A protein surface that mixes helices, loops and strands sets a binder a chemical problem: nonpolar patches must be covered without stranding the polar groups between them. Here that surface belonged to a LysR family transcriptional regulator from Pseudomonadota, and the binder was a nanobody.

Target sequence: MDKLNAMKTFMRVAELGSLSAAARDLRLTQPAVSQQIAGLEQELGTQLLFRSTRAVSLTEAGSGYYQRLKAILAAVDEAEEALHGQRHRLQGNLRLHAPTGFGQRHVTPLAIAFQQRHPDLTIELLLA

Starting nanobody: QVQLVESGGGLVQAGDSLRLSCAASGRTFSDYNMGWFRQALGKEREFVAVINGDDGSTYYTDSVKGRFTISRDNAKNTVYLQMNSLKPEDTAVYYCARAILYGENGEASPDFADYWGQGTQVTVSS

The two are predicted to dock like this:
């Protein structure tokens, strides 16, 4: 099991509140999503999600894990960006999430300027 | 680009009704859990109501149960909050956001919400 992928899958299920919606978003089957989360829960020894008939929601453990994962994945992205900016041309796909008002006024101009300096980089700006 | 814009706030008297709207643009929000939150002066933002994107089920904080109704119109990509029997303690800036559910009841917390709108002021005078 790729633990990093399972962590990302868990976060996406929490954000969408639905295994099927997360599967579509991640281009996975719903059984694969369910298996990744179950495997992660087994490895951690705790349940991260309630899967009631009403909705998929975070357990107390799941909410704490979600918050820690946000920081961990952000740190991974930051570390990789620092390496690319230091020794290699930046390339690949950079996904940015921002509140809509803040994103439109402050992040969009910065993202455009940044991509102009790094032509091999694709930037996806997700405003919410 | 996703944008949430709240509207429908204003100054009303206790006992009156208001309907808030939250219009989404850029991306369809029909799959997301959507919530209303509010922040009274000098207080932290608190959960008010949430509607599930998968099955349309709803959950409300205790202080608004029976008075407020959350709903959505996926064709208009819009979420509503119908507020009846308004009280002065309902005075706050109301925000809509994408909600992440927690707990067995499927509550939402401002700590896990994102895609915040700018808010709309609701003032209820006695």
């Amino acid at each position: 099991m790729d633990k990093l992928n399972a962590m990302k899958t868990f976060m996406r299920v929490a954000e969408l509140g639905s295994l099927s919606a997360a599967a579509r978003d991640l281009r996975l089957t719903q059984p694969a999503v369910s298996q990744q989360i179950a495997g992660l829960e087994q490895e951690l020894g705790t349940q991260l999600l309630f899967r009631s008939t009403r909705a998929v929601s975070l357990t107390e453990a799941g909410s704490g894990y979600y918050q820690r994962l946000k920081a961990i994945l952000a740190a991974v992205d930051e570390a990789e960006e620092a390496l690319h900016g230091q020794r290699h041309r930046l390339q690949g796909n950079l996904r940015l999430h921002a509140p809509t008002g803040f994103g439109q006024r402050h992040v969009t101009p910065l993202a455009i300027a940044f991509q102009q300096r790094h032509p091999d980089l694709t930037i996806e700006l997700l405003l919410a | 680009q996703v944008q949430l814009v709240e509207s429908g706030g204003g100054l009303v008297q206790a006992g009156d009704s208001l309907r808030l709207s939250c219009a989404a643009s850029g991306r369809t929000f029909s799959d997301y859990n959507m919530g209303w939150f509010r922040q009274a002066l000098g207080k932290e933002r608190e959960f008010v109501a949430v509607i599930n994107g998968d099955d349309g089920s709803t959950y409300y904080t205790d202080s608004v149960k029976g008075r407020f109704t959350i709903s959505r119109d996926n064709a208009k990509n819009t979420v509503y909050l119908q507020m009846n029997s308004l009280k002065p303690e309902d005075t706050a800036v109301y925000y809509c956001a994408r909600a992440i559910l927690y707990g067995e009841n499927g509550e939402a917390s401002p700590d896990f919400a994102d895609y915040w709108g700018q808010g709309t002021q609701v003032t209820v005078s006695s």

All structures and outcomes below were predicted by computation, not measured. Residues are numbered sequentially along each chain, not by an antibody scheme. Every substitution was made in the nanobody, on the current lead, beginning with the starting sequence.

The first design, p.Tyr32Pro, replaced a CDR1 ring that rested against target Leu16. The variant was predicted to perform on par with the current lead, which was kept. Proline made no lasting contact and the pose shifted, suggesting that the ring contributed little.

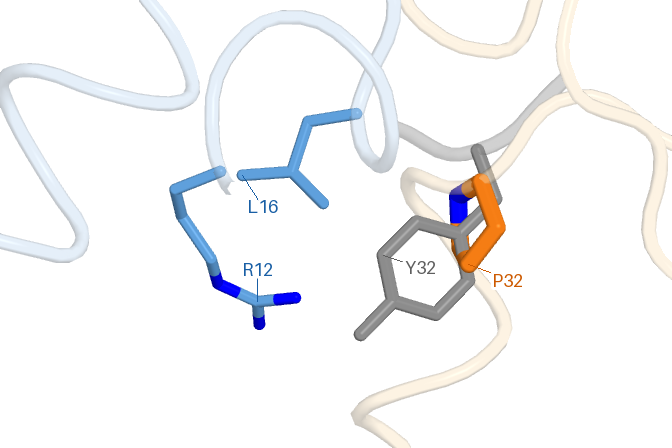
The p.Tyr32Pro substitution beside target Arg12 and Leu16, with the old side chain gray, the new one orange and target residues blue. Throughout, dashed lines are the polar contacts of just the one model drawn; the text goes by what most predictions agree on, which may be fewer bonds.

In CDR3, p.Leu101Met changed a residue that lay against target Ser57 and hydrogen-bonded, backbone to backbone, with target Leu58. Binding would probably be severely compromised. No reliable pose emerged; perhaps flexible methionine supported that backbone pairing less well than branched leucine.

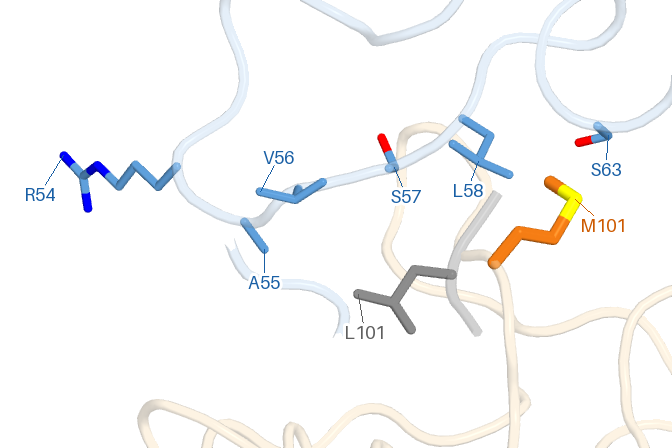
The p.Leu101Met substitution near target Val56, Ser57 and Leu58.

Next came p.Asp55Phe/p.Ser57Lys/p.Gly103Leu. The two CDR2 residues only grazed target Arg54, while Gly103 in CDR3 hydrogen-bonded through its backbone to target Ser57 and Leu58. The combination seemed, in the model, to hurt binding badly. It could not be placed with confidence. A side chain at 103 may have crowded the target strand, though the CDR2 substitutions could also be responsible.

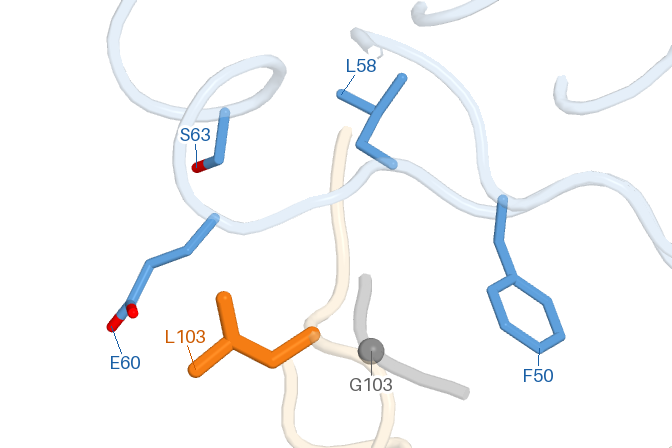
The p.Gly103Leu substitution near target Phe50, Leu58 and Glu60.

With p.Tyr32Gln, the ring against target Leu16 gave way to an amide. The variant was predicted to bind about as strongly, and the lead stood. Glutamine brushed target Arg12 and Leu16, the pose moved, and nanobody Thr58 lost its hydrogen bond to target Arg54. Again the ring appeared dispensable.

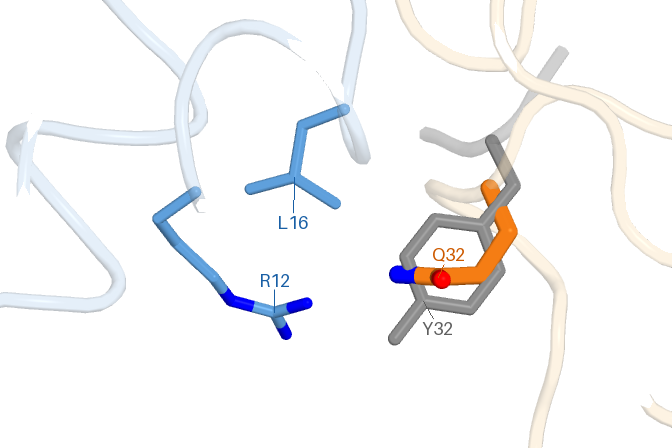
The p.Tyr32Gln substitution beside target Arg12 and Leu16.

The p.Leu101Tyr design revisited the leucine lying along target Ser57 and Leu58. Its predicted performance was far worse than the current lead's. No convincing pose was found. Since methionine had fared similarly, leucine's particular shape probably mattered more than hydrophobicity or bulk.

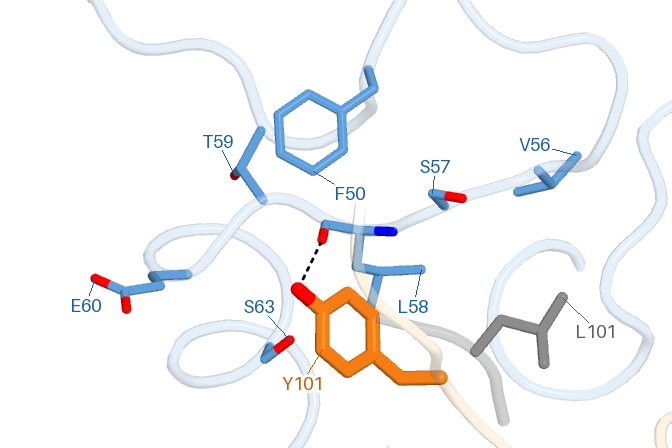
The p.Leu101Tyr substitution near target Phe50, Ser57 and Leu58.

Three CDR3 positions changed in p.Ala99Thr/p.Gly106Leu/p.Asp114Gln. Ala99 skimmed target Glu15, and the other two had no persistent contact. Binding was predicted to improve, making this the current lead. Leu106 settled on target Ala55, Thr99 still skimmed target Glu15, and Gln114 grazed target Lys70. As the pose shifted, nanobody Phe112 reached target Leu58, nanobody Arg98 escaped the like charge of target Arg12, and nanobody Thr58 lost its bond to target Arg54. Added packing and reduced repulsion may both have helped, but no substitution could be credited alone.

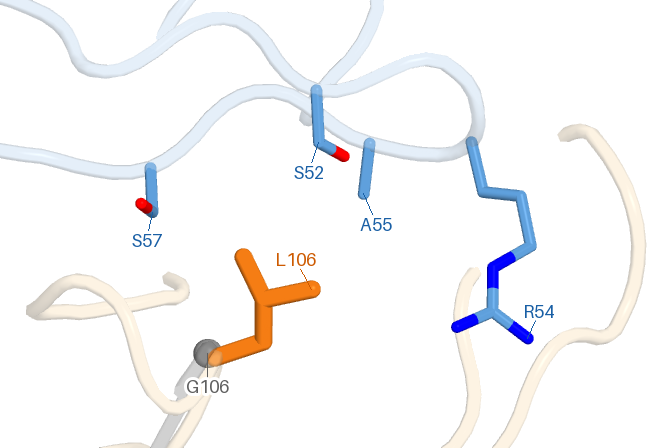
The p.Gly106Leu substitution near target Arg54, Ala55 and Ser57.

In p.Asn33Phe/p.Asp54Asn/p.Ile100Leu, the outgoing Asn33 lightly touched the target from Ala14 to Gly17. Asp54 in CDR2 hydrogen-bonded to target Ser18 and formed a salt bridge with target Arg24, while Ile100 in CDR3 nestled against target Ala14, Glu15, Leu58 and Tyr66. The set seemed to hurt predicted binding and was dropped. Phe33 covered target Leu16 and Gly17, but neutral Asn54 kept neither polar interaction, and Leu100 lost target Ala14. Those losses plausibly outweighed the new packing.

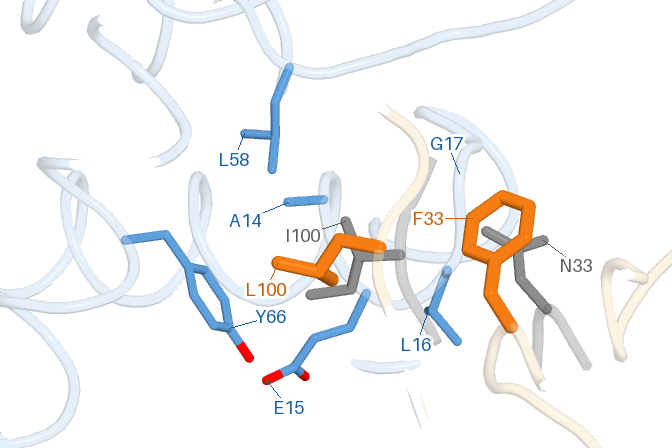
The p.Ile100Leu and p.Asn33Phe substitutions near target Ala14, Leu16, Gly17 and Tyr66.

The p.Phe112Asn design removed a CDR3 ring that contacted target Leu58, Ser63, Tyr66 and Gln67. This variant was predicted to bind more strongly and became the current lead. Asn112 stayed against target Leu58 and hydrogen-bonded to target Ser63, while nanobody Tyr102 gained contact with target Glu60. A small amide apparently suited this partly polar helix face better than a large ring.

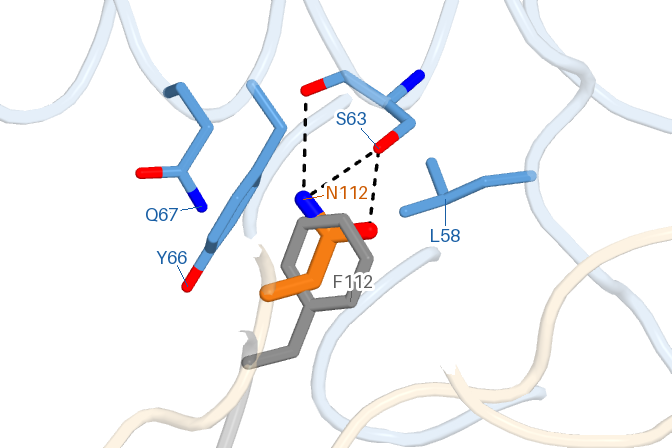
The p.Phe112Asn substitution among target Leu58, Ser63, Tyr66 and Gln67.

Then p.Asp55Leu/p.Ile100Phe/p.Gly103Leu altered the aspartate grazing target Arg54, the isoleucine between target Ala14 and Tyr66, and the glycine bonded to the target strand. The variant performed far worse than the current lead in the prediction. It yielded no dependable pose. Crowding at 100 or 103 was a plausible cause, although neither was isolated.

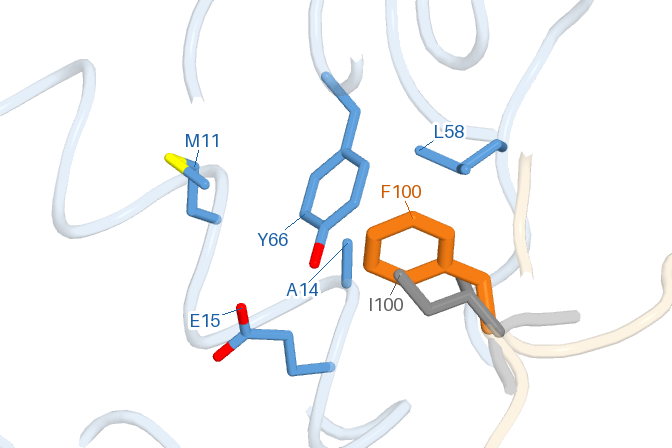
The p.Ile100Phe substitution, overlaid on the earlier pose, near target Ala14, Leu58 and Tyr66.

The p.Ile100Val/p.Leu101Phe/p.Gly103Phe design changed three CDR3 residues that all met target Leu58, through packing or backbone hydrogen bonds. Binding would probably be greatly compromised. The model settled on no clear pose. Given the earlier results, losing Leu101 might have been enough by itself.

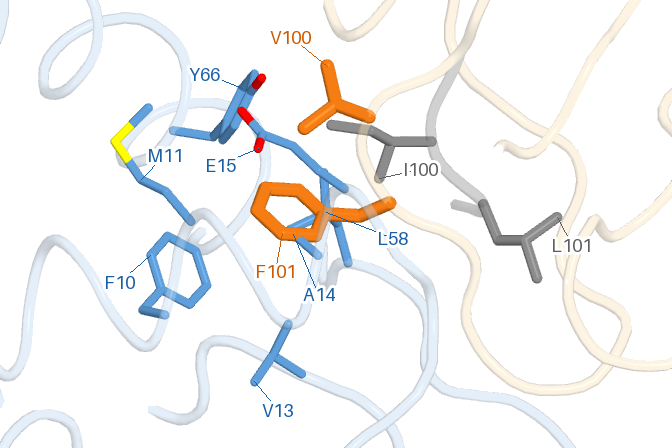
The p.Ile100Val and p.Leu101Phe substitutions, overlaid on the earlier pose, near target Ala14, Glu15, Leu58 and Tyr66.

Further along CDR3, p.Asp111Ser replaced a residue with a backbone hydrogen bond to target Gln67. It seemed binding-neutral in the model and was not adopted. Serine preserved the bond, which evidently did not need the negative charge.

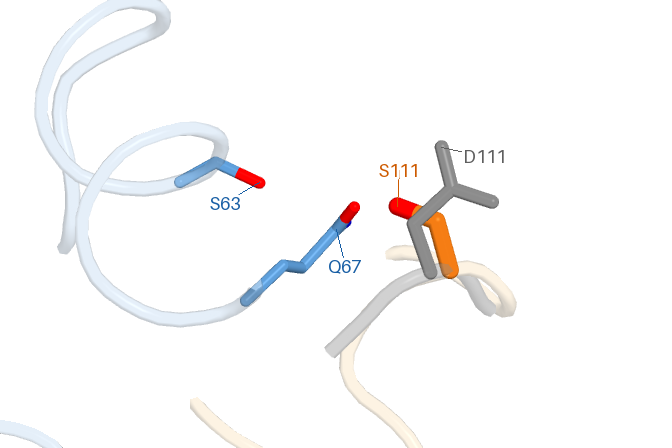
The p.Asp111Ser substitution beside target Ser63 and Gln67.

In CDR1, p.Thr28Ser/p.Asp31Leu/p.Asn33Ala changed residues that did little in the current lead: Thr28 made no regular contact, Asp31 brushed target Leu16, and Asn33 brushed target Gly17. The variant was expected to bind more strongly and took over as lead. Leu31 only grazed target Arg12 and Leu16, and Ser28 and Ala33 made no lasting contact, although nanobody Gln114 gained a hydrogen bond to target Tyr66. The local contacts did not explain the gain.

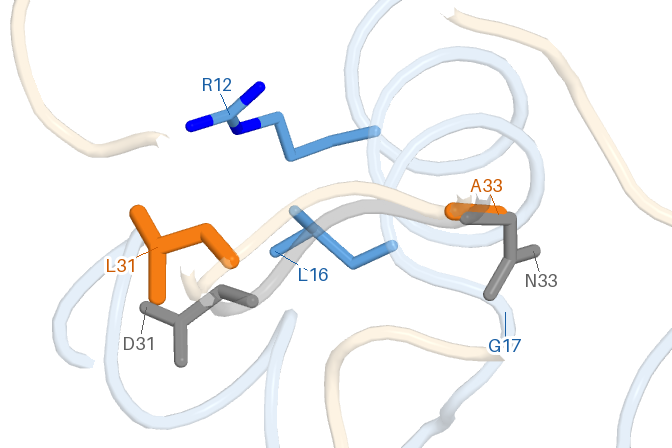
The p.Asp31Leu and p.Asn33Ala substitutions near target Arg12, Leu16 and Gly17.

The p.Leu106Pro design exchanged the leucine resting on target Ala55. It was predicted to perform on par with the current lead, which stayed. Proline lost that contact, so the leucine's packing was probably not essential, though both residues might usefully restrain the loop relative to glycine.

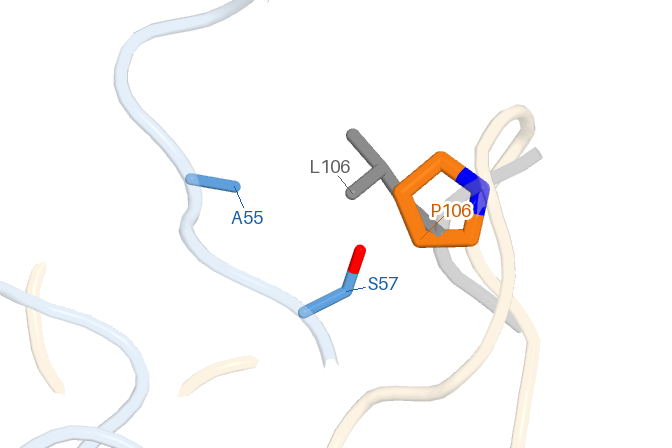
The p.Leu106Pro substitution near target Ala55 and Ser57.

With p.Ile100Thr/p.Glu104Gln/p.Asp111Lys, the residues replaced were the isoleucine against target Ala14, Glu15, Leu58 and Tyr66, a glutamate on target Phe50, and the aspartate bonded to target Gln67. Binding would probably be compromised. Thr100 lost target Glu15, Gln104 kept target Phe50, and Lys111 leaned on target Gln67 without the hydrogen bond. Nanobody Tyr102 also left target Glu60. A hydroxyl in a largely nonpolar niche may have been costly, but so might the lost bond or altered charge.

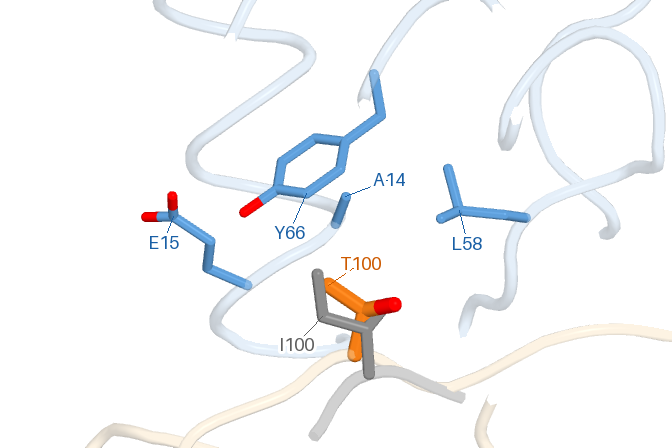
The p.Ile100Thr substitution among target Ala14, Glu15, Leu58 and Tyr66.

The p.Thr99Asn design changed a residue that only skimmed target Glu15. It seemed to hurt predicted binding severely. No trustworthy pose remained, which so faint a contact could not explain; asparagine may have disturbed the shape of CDR3.

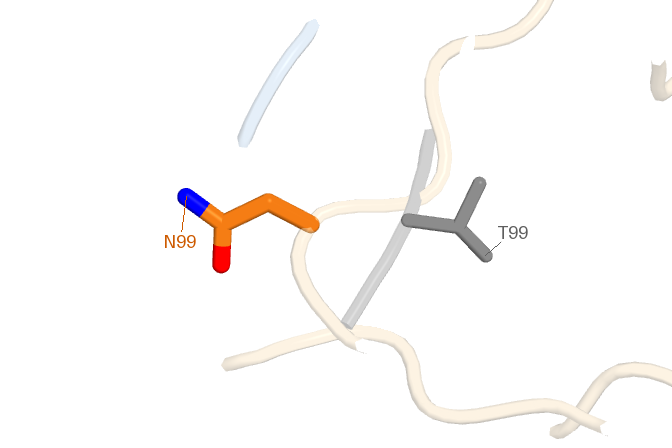
The p.Thr99Asn substitution, overlaid on the earlier pose, with no target residue close enough to draw.

The best design overall carried p.Thr28Ser/p.Asp31Leu/p.Asn33Ala/p.Ala99Thr/p.Gly106Leu/p.Phe112Asn/p.Asp114Gln. It was predicted to bind far better than the starting nanobody, with moderate confidence in its interface.

Final nanobody: QVQLVESGGGLVQAGDSLRLSCAASGRSFSLYAMGWFRQALGKEREFVAVINGDDGSTYYTDSVKGRFTISRDNAKNTVYLQMNSLKPEDTAVYYCARTILYGENLEASPDNAQYWGQGTQVTVSS

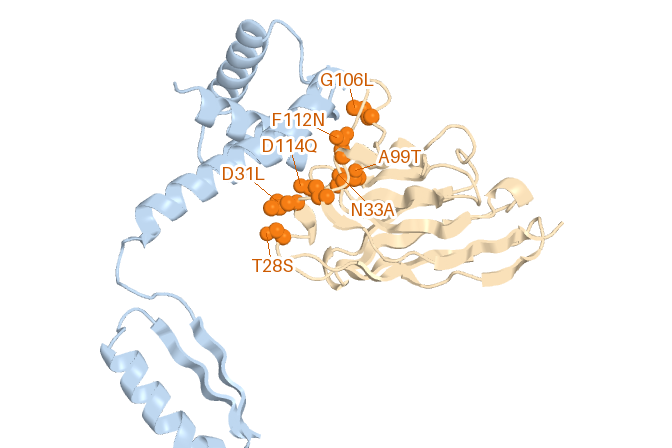
The final complex, with the target pale blue, the nanobody pale orange and side chains that differ from the start as orange spheres.

The predictions favored a CDR3 gathered around target Leu58, with nanobody Leu101 and Gly103 pairing with the target strand and nanobody Ile100 filling the niche beside target Ala14 and Tyr66. Around that core they favored polar partners: nanobody Asn112 for target Ser63 and, less certainly, Gln114 for target Tyr66 and Asp54 for target Ser18 and Arg24. Nanobody positions 32, 106 and 111 tolerated the single substitutions tried. The changes to avoid were replacing Leu101 and putting asparagine at 99. Every design that altered Ile100 or Gly103 also fared worse, though always alongside other substitutions, so the predictions favored keeping both.